Side-chain edits in a nanobody designed against PsbQ

The starting design is a nanobody (VHH) modelled against PsbQ, a photosystem II protein from cyanobacteria. Every structure here is computed, and every effect on binding is a prediction rather than a measurement.

Target sequence: MLRVPGVVADLTTSLTVEEKVAFRRQSIRVMKEQFELATVAAKAQDYAIARDNFFVPGRRIWFMFGGTIKRQSPTLYEPLQSRLNRINTSLGQSRPQQNALMSDLQEVNRLMQQAVTTSDANL

Starting binder sequence: QVQLVESGGGLVQAGGSLRLSCAASGFTFSIADMWWYRQAPGKEREWVAAINAEDGDTWYADSVKGRFTISRDNAKNTVYLQMNSLKPEDTAVYYCNVAELRRDGRFRDYWGQGTQVTVSA

Modelled complex:
């Protein structure tokens, strides 16, 4: 069920405990991918695309699954939340500070890779 | 089939309170994060509040933080929005939302029909 490419989980499907765990893990991977897409767009200074990937899919997924990171890896959660808040403020401006934004995005990407690794180990 | 049914809207004077409810069915409620959105006349739908299914963490739009409280009751498949210190600018149709997350990071959203909240001066 949860191995279907392009679909994380169908809300209409009853899920076992194992399937719920796989859904959470896959959602963390999707979140990482969305932050990477926002980073690519921000590097190209396409801030409209960076905002689209950061706010709607990235921040919404973070809300859904950031609690998983908080429970499994609290030392990753605090720096991630701090950096995501800074990026949120920066991308809310018409002209983001490019070097600071890129530094924050690159650090989020590094920390998210650790979160993926930790999520896999704890499952 | 996913169903979301909002209730509890009404007319209230500024400074008053309302509690909205959203009854959910057709999906595994206990694993689904729930959102509230609102849409004022002539404006785009805007996010208001969210509640995480796993740990109960909440997140609010700046315009409602400190006045609104989202909560959930998994036994009743219901999400709530307690709205205090209401202002005329809170006047809107309030929508409950649940979403499927696709692998490409896009959401498929499901919406209720909405419940009208009107706050008079």
């Amino acid at each position: 069920m949860l191995r279907v490419p392009g679909v994380v989980a169908d809300l209409t499907t009853s899920l076992t405990v194992e399937e719920k765990v796989a859904f959470r893990r896959q959602s963390i991977r999707v979140m990482k991918e969305q932050f990477e897409l926002a980073t690519v767009a921000a590097k190209a200074q396409d801030y409209a695309i960076a905002r689209d990937n950061f706010f709607v899919p990235g921040r919404r997924i973070w809300f859904m699954f950031g609690g998983t990171i908080k429970r499994q890896s609290p030392t990753l959660y605090e720096p991630l939340q701090s950096r995501l808040n800074r990026i949120n403020t920066s991308l809310g401006q018409s002209r983001p500070q490019q070097n600071a934004l890129m530094s924050d995005l690159q650090e989020v990407n590094r920390l998210m890779q650790q979160a993926v690794t930790t999520s896999d180990a704890n499952l | 089939q996913v169903q979301l049914v909002e209730s509890g809207g009404g007319l209230v004077q500024a400074g008053g309170s309302l509690r909205l409810s959203c009854a959910a069915s057709g999906f595994t409620f206990s694993i689904a994060d729930m959102w509230w959105y609102r849409q004022a006349p002539g404006k785009e739908r805007e996010w208001v509040a969210a509640i995480n299914a796993e740990d109960g963490d909440t997140w609010y739009a700046d315009s409602v933080k400190g006045r609104f409280t989202i909560s959930r009751d998994n036994a009743k498949n219901t999400v709530y929005l307690q709205m205090n210190s209401l202002k005329p600018e809170d006047t809107a149709v309030y929508y409950c939302n649940v979403a499927e997350l696709r692998r490409d990071g896009r959401f498929r959203d499901y919406w209720g029909q909405g419940t009208q909240v009107t706050v008079s001066a």

Numbering runs sequentially along each chain, not by an antibody scheme. The binder sits against a helical stretch of the target containing Arg60, Ile61, Phe63, Met64 and Phe65. Its CDR2 covers Phe63 and forms salt bridges with Arg24 and Arg71, while CDR3 meets Arg60 and Ile61. CDR1 and CDR3 also touch the target loop around Leu11. Each step edits the parent, meaning the best design so far.

Step 1. After Asn52 is changed to Asp, the binder is predicted to hold the target more loosely than the parent does. In CDR2, Asn52 rests on target Phe63 and hydrogen-bonds to the backbone of Phe63 and Met64. The variant has no reliable pose, but a carboxylate cannot donate hydrogen bonds as the amide can, which may explain the loss. Asn52 stays.

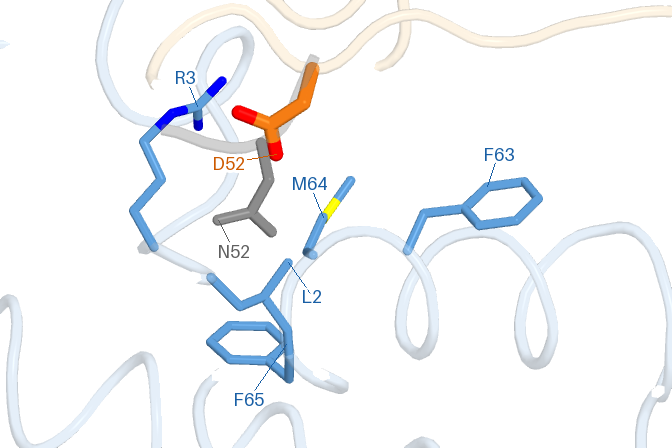
Asn52 to Asp near target Phe63, Met64 and Phe65, with the old side chain gray, the new one orange and target residues blue. Throughout, dashed lines are the polar contacts of just the one model drawn; only those that persist from model to model count as bonds in the text.

Step 2. The variant with Trp59 to Phe and Gly105 to Leu should bind about as well as the parent. Trp59, in CDR2, lies against target Phe63, while Gly105, in CDR3, only grazes Val30, Gln34 and Pro57. The variant cannot be placed with confidence, so whether the edits are harmless or cancel out is unclear. Neither is kept.

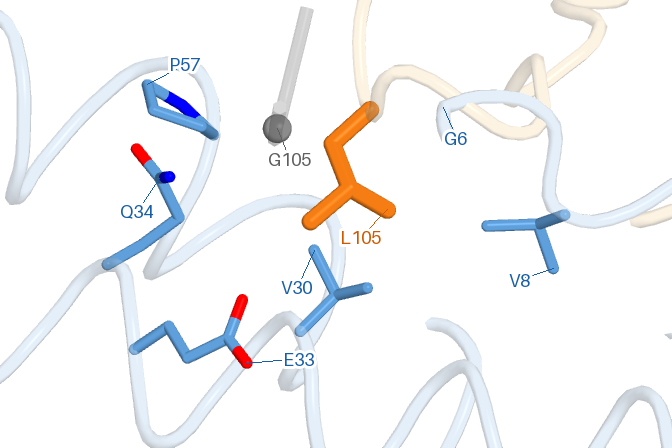
Gly105 to Leu, laid onto the parent's pose, near target Val30, Gln34 and Pro57.

Step 3. Trp59 to Phe together with Asp109 to Leu is estimated to diminish binding. Asp109, in CDR3, forms a salt bridge with target Arg60 that leucine cannot make. Since Phe59 was tolerated in step 2, suspicion falls on Leu109, though no dependable pose confirms this. The parent stands.

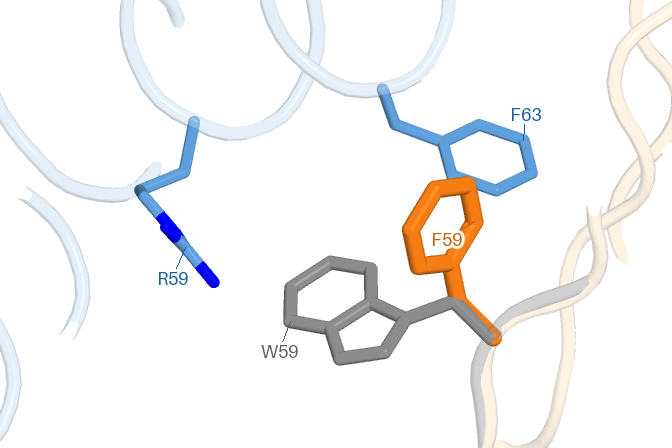
Trp59 to Phe, laid onto the parent's pose, beside target Arg59 and Phe63.

Step 4. With Asp57 to Thr and Arg103 to Lys, the predicted grip neither tightens nor loosens. Both positions are peripheral: residue 57, in CDR2, brushes target Phe63 before and after, and Lys103, in CDR3, only skims Glu19 and Gln26. The pose shifts, bringing binder Trp35 and Trp47 against target Arg59 while contacts with Leu11 and Met64 are lost. The exchange appears even, and the edits are dropped.

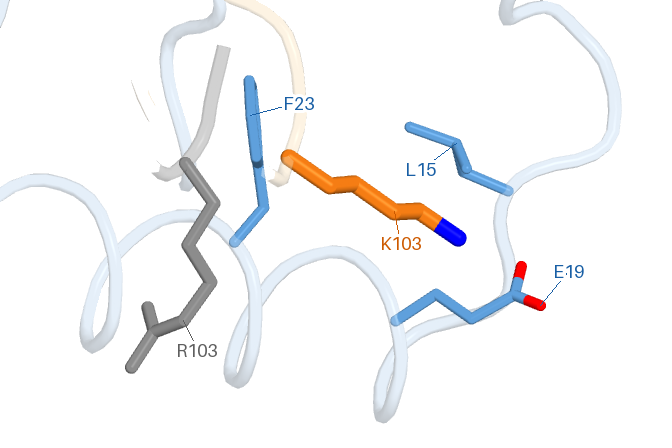
Arg103 to Lys, with the parent laid onto the new pose, near target Leu15, Glu19 and Phe23.

Step 5. The Asp109 to Val form is predicted to grip the target less tightly. Its pose is uncertain, but this lone edit removes the carboxylate paired with target Arg60. Together with step 3, it suggests that a hydrophobic side chain is a poor substitute for that charge. Asp109 stays.

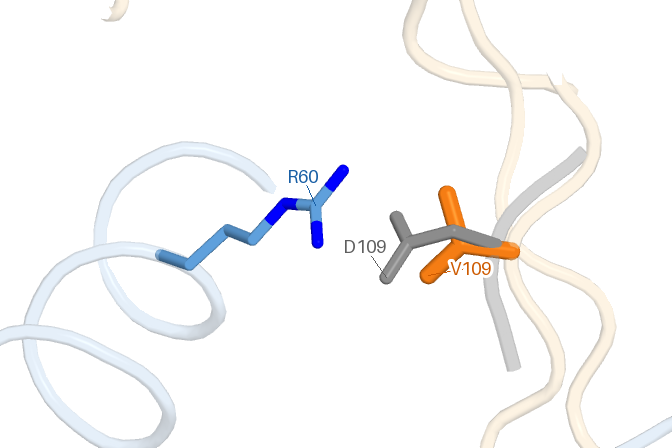
Asp109 to Val, laid onto the parent's pose, beside target Arg60.

Step 6. After Ala99 to Glu and Glu100 to Ile, both in CDR3, the modelled hold is looser than the parent's. Ala99 sits at the fringe of target Leu11 and Arg60. Glu100 lies near the like charge of Asp10, yet packs against Asp10 and Leu11 and hydrogen-bonds to the Leu11 backbone. Any relief from repulsion seems to be outweighed, although without a trustworthy pose the cause is unresolved. Both edits are discarded.

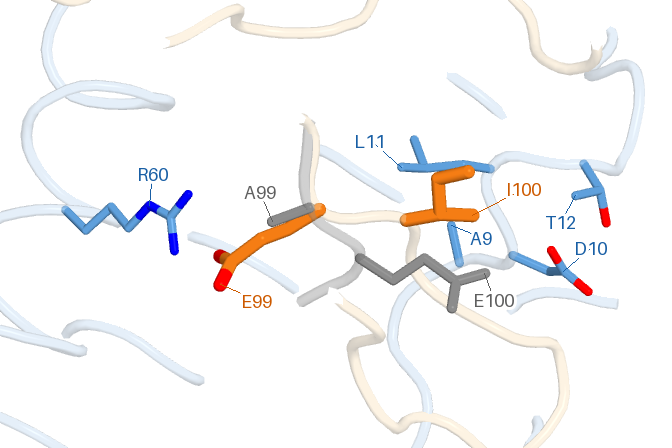
Ala99 to Glu and Glu100 to Ile, laid onto the parent's pose, near target Asp10, Leu11 and Arg60.

Step 7. The variant with Asn52 to Phe and Asp104 to Ser should bind less tightly than the parent. No convincing pose emerges. Phenylalanine cannot reproduce the hydrogen bonds of Asn52, whereas Asp104, in CDR3, bonds to target Gln34 through its backbone, which serine retains. Position 52 is thus the likelier cause, and the parent is unchanged.

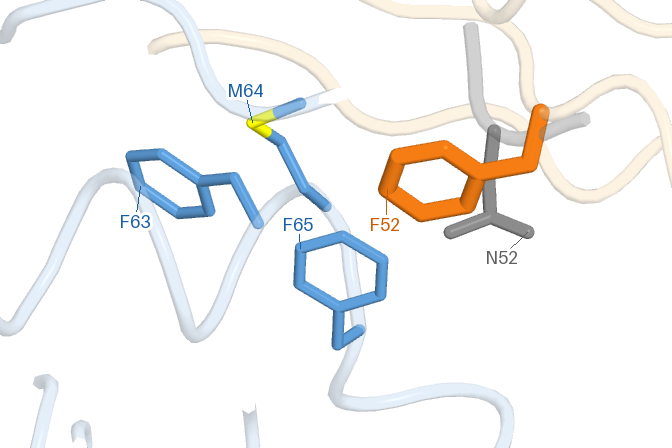
Asn52 to Phe beside target Phe63, Met64 and Phe65.

Step 8. Asn52 to Met is estimated to weaken binding, again leaving the pose undetermined. Methionine could in principle pack against target Phe63, but like Asp and Phe it has no side-chain hydrogen-bond donor. The exposed target backbone here appears to need one, and Asn52 is retained.

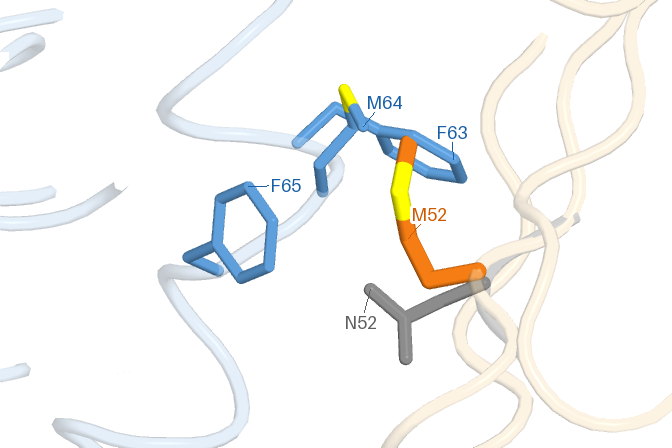
Asn52 to Met, laid onto the parent's pose, beside target Phe63, Met64 and Phe65.

Step 9. With Asp33 to Ser, the predicted grip tightens greatly. Asp33, in CDR1, presses against target Met64, whereas the smaller serine only lightly touches Met64 and Phe63. The gain probably comes from removing a charge from a hydrophobic surface, where it sheds water without finding a partner. This variant becomes the parent.

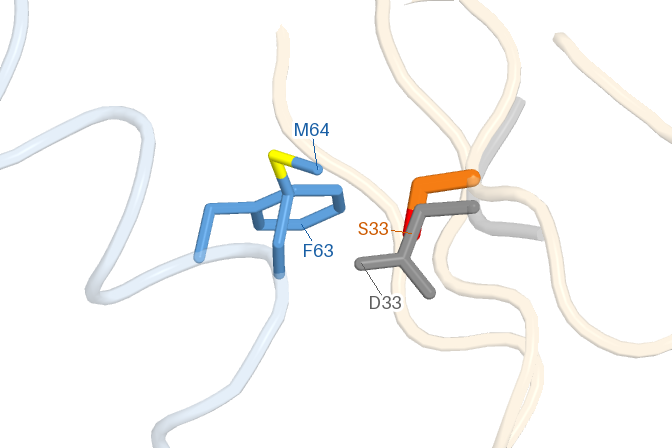
Asp33 to Ser beside target Phe63 and Met64.

Step 10. The form with Asp57 to Ser and Phe107 to Tyr is predicted to grip far less tightly. Residue 57 remains marginal. In CDR3, Phe107 nestles among target Pro57, Arg60, Ile61 and Met64, but tyrosine gives up Arg60 and Met64 while picking up Val56. The pose shifts: binder Tyr37 gains a hydrogen bond to Arg60, and Thr28 loses its backbone bond to Leu11. The added hydroxyl may suit this largely nonpolar site poorly, though it is not tested alone. Neither edit is kept.

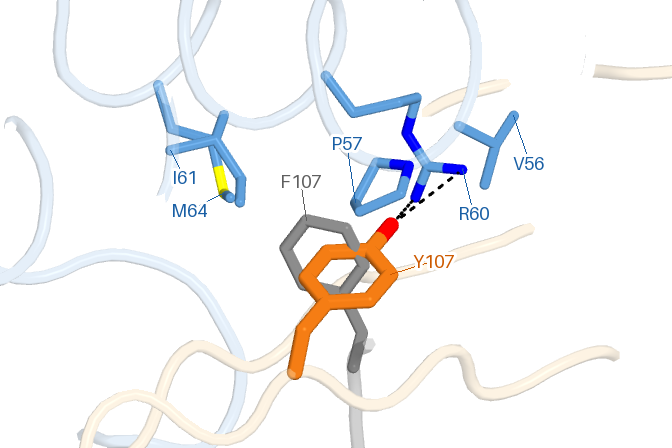
Phe107 to Tyr among target Val56, Pro57, Arg60, Ile61 and Met64.

Step 11. After Ala50 to Thr and Asn52 to Arg, both in CDR2, the binder is expected to hold on more tightly than the parent. Thr50 lies against target Phe63, as alanine did. Arg52 hydrogen-bonds to the backbone of Trp62 and Phe63, stretches over Gly66 and Gly67, and also bonds to Tyr77, consistent with the apparent need for a donor here. The pose shifts so that binder Trp47 meets Phe63 and binder Asp55 and Asp57 pair with Lys70, while Leu101 loses its backbone bond to Val8. The credit is shared, and both edits carry forward.

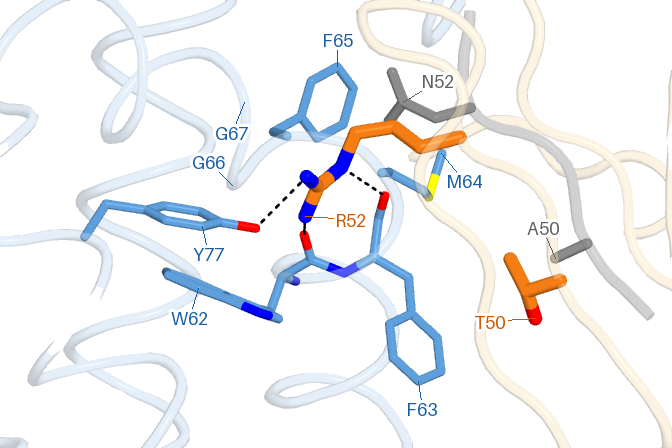
Ala50 to Thr and Asn52 to Arg near target Trp62, Phe63, Gly66, Gly67 and Tyr77.

Step 12. The variant with Val98 to Leu and Leu101 to Asp should bind far less tightly than the parent. These CDR3 residues make hydrophobic contacts, Val98 with target Leu11 and Leu101 with Ile61 and Phe65. No credible pose results. A charge forced against Ile61 and Phe65 is a plausible cause, although the bulkier Leu98 may contribute. Both edits are dropped.

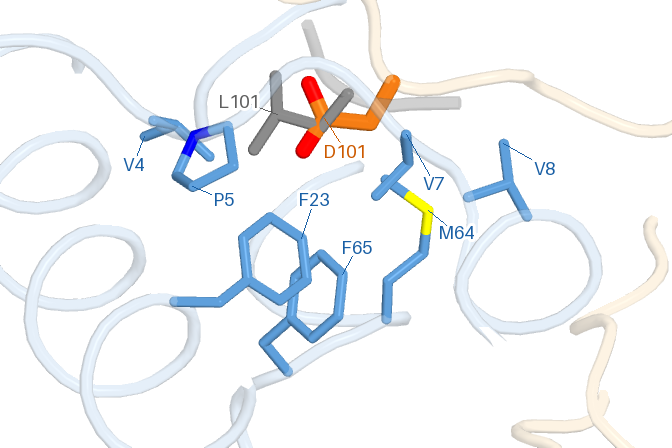
Leu101 to Asp near target Val8, Phe23, Met64 and Phe65.

Step 13. Asp55 to Glu with Asp109 to Gln is estimated to reduce binding. In CDR2, the longer Glu55 exchanges a salt bridge with target Lys70 for one with Arg71 and rests on Gly67. Gln109 keeps only a hydrogen bond to Arg60. Binder Phe107 loses Met64, and gains elsewhere, including a salt bridge from Glu54 to target Arg24, do not appear to compensate. The result fits a need for charge at 109 without isolating it, and the parent stands.

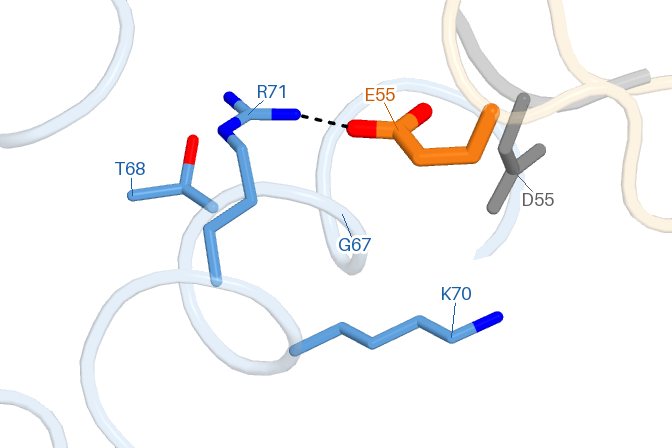
Asp55 to Glu near target Gly67, Thr68, Lys70 and Arg71.

Step 14. With Gly105 to Met, the modelled grip tightens. Glycine has no persistent contact in this parent, whereas methionine lies along a target helix at Phe23, Gln26, Ser27 and Val30. Binder Arg103 also gains a salt bridge with Glu19, and Asp62 a hydrogen bond to Thr89. The flexible side chain probably covers otherwise unused surface. Leucine brought no net gain in step 2, but with a different parent and an accompanying edit. Met105 is kept.

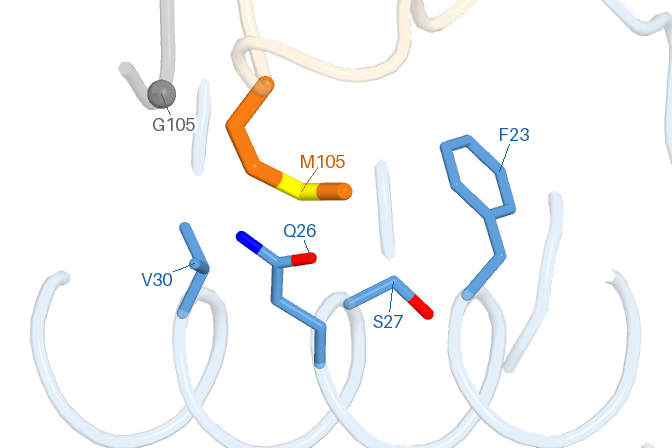
Gly105 to Met against target Phe23, Gln26, Ser27 and Val30.

Step 15. The form with Trp35 to Phe and Ala99 to Pro is predicted to grip more tightly. In CDR1, Phe35 keeps tryptophan's contacts with target Arg60 and Met64 and adds Phe63. In CDR3, Pro99 packs against Arg60 and Met64, which alanine only grazed. Binder Ser33 settles onto Met64, while Asn97 loses its hydrogen bond to Arg60. Closer packing may explain the gain, which belongs to the pair, and both edits are kept.

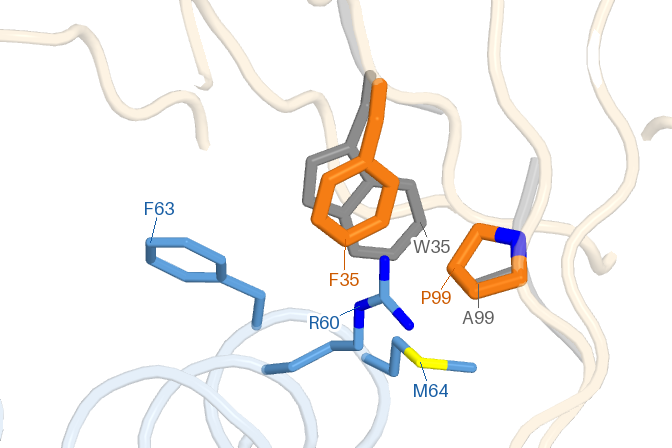
Trp35 to Phe and Ala99 to Pro beside target Arg60, Phe63 and Met64.

This last variant is the best overall, carrying Ser33, Phe35, Thr50, Arg52, Pro99 and Met105. Its interface is confidently modelled, and it is predicted to bind far better than the starting design.

Final binder sequence: QVQLVESGGGLVQAGGSLRLSCAASGFTFSIASMFWYRQAPGKEREWVATIRAEDGDTWYADSVKGRFTISRDNAKNTVYLQMNSLKPEDTAVYYCNVPELRRDMRFRDYWGQGTQVTVSA

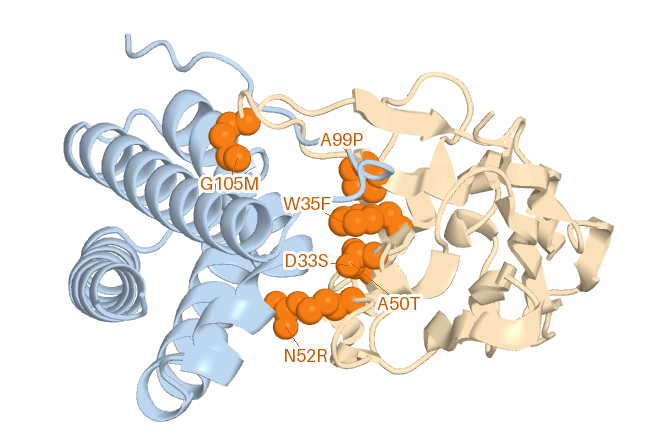
The final complex, with the target pale blue, the binder pale orange and side chains that differ from the start as orange spheres.

The predictions favor a close, uncharged cover over target Phe63, Met64 and the flank of Arg60, supplied by a small residue at binder position 33 and by Phe35, Trp47, Thr50, Trp59 and Pro99. They favor hydrophobic side chains at 101 and 107 around target Ile61, and methionine at 105 to reach Phe23 and Val30. Position 52 appears to need a hydrogen-bond donor for the backbone around Phe63, with arginine also reaching Tyr77. Charge belongs opposite a partner: binder Asp109 with Arg60, Glu54 with Arg24 and Arg71, Asp55 and Asp57 with Lys70, and Arg103 with Glu19. The predictions disfavor a carboxylate at 33, a side chain without a donor at 52 and an uncharged one at 109. On the weaker evidence of paired edits, Asp at 101 and Tyr at 107 are also best avoided.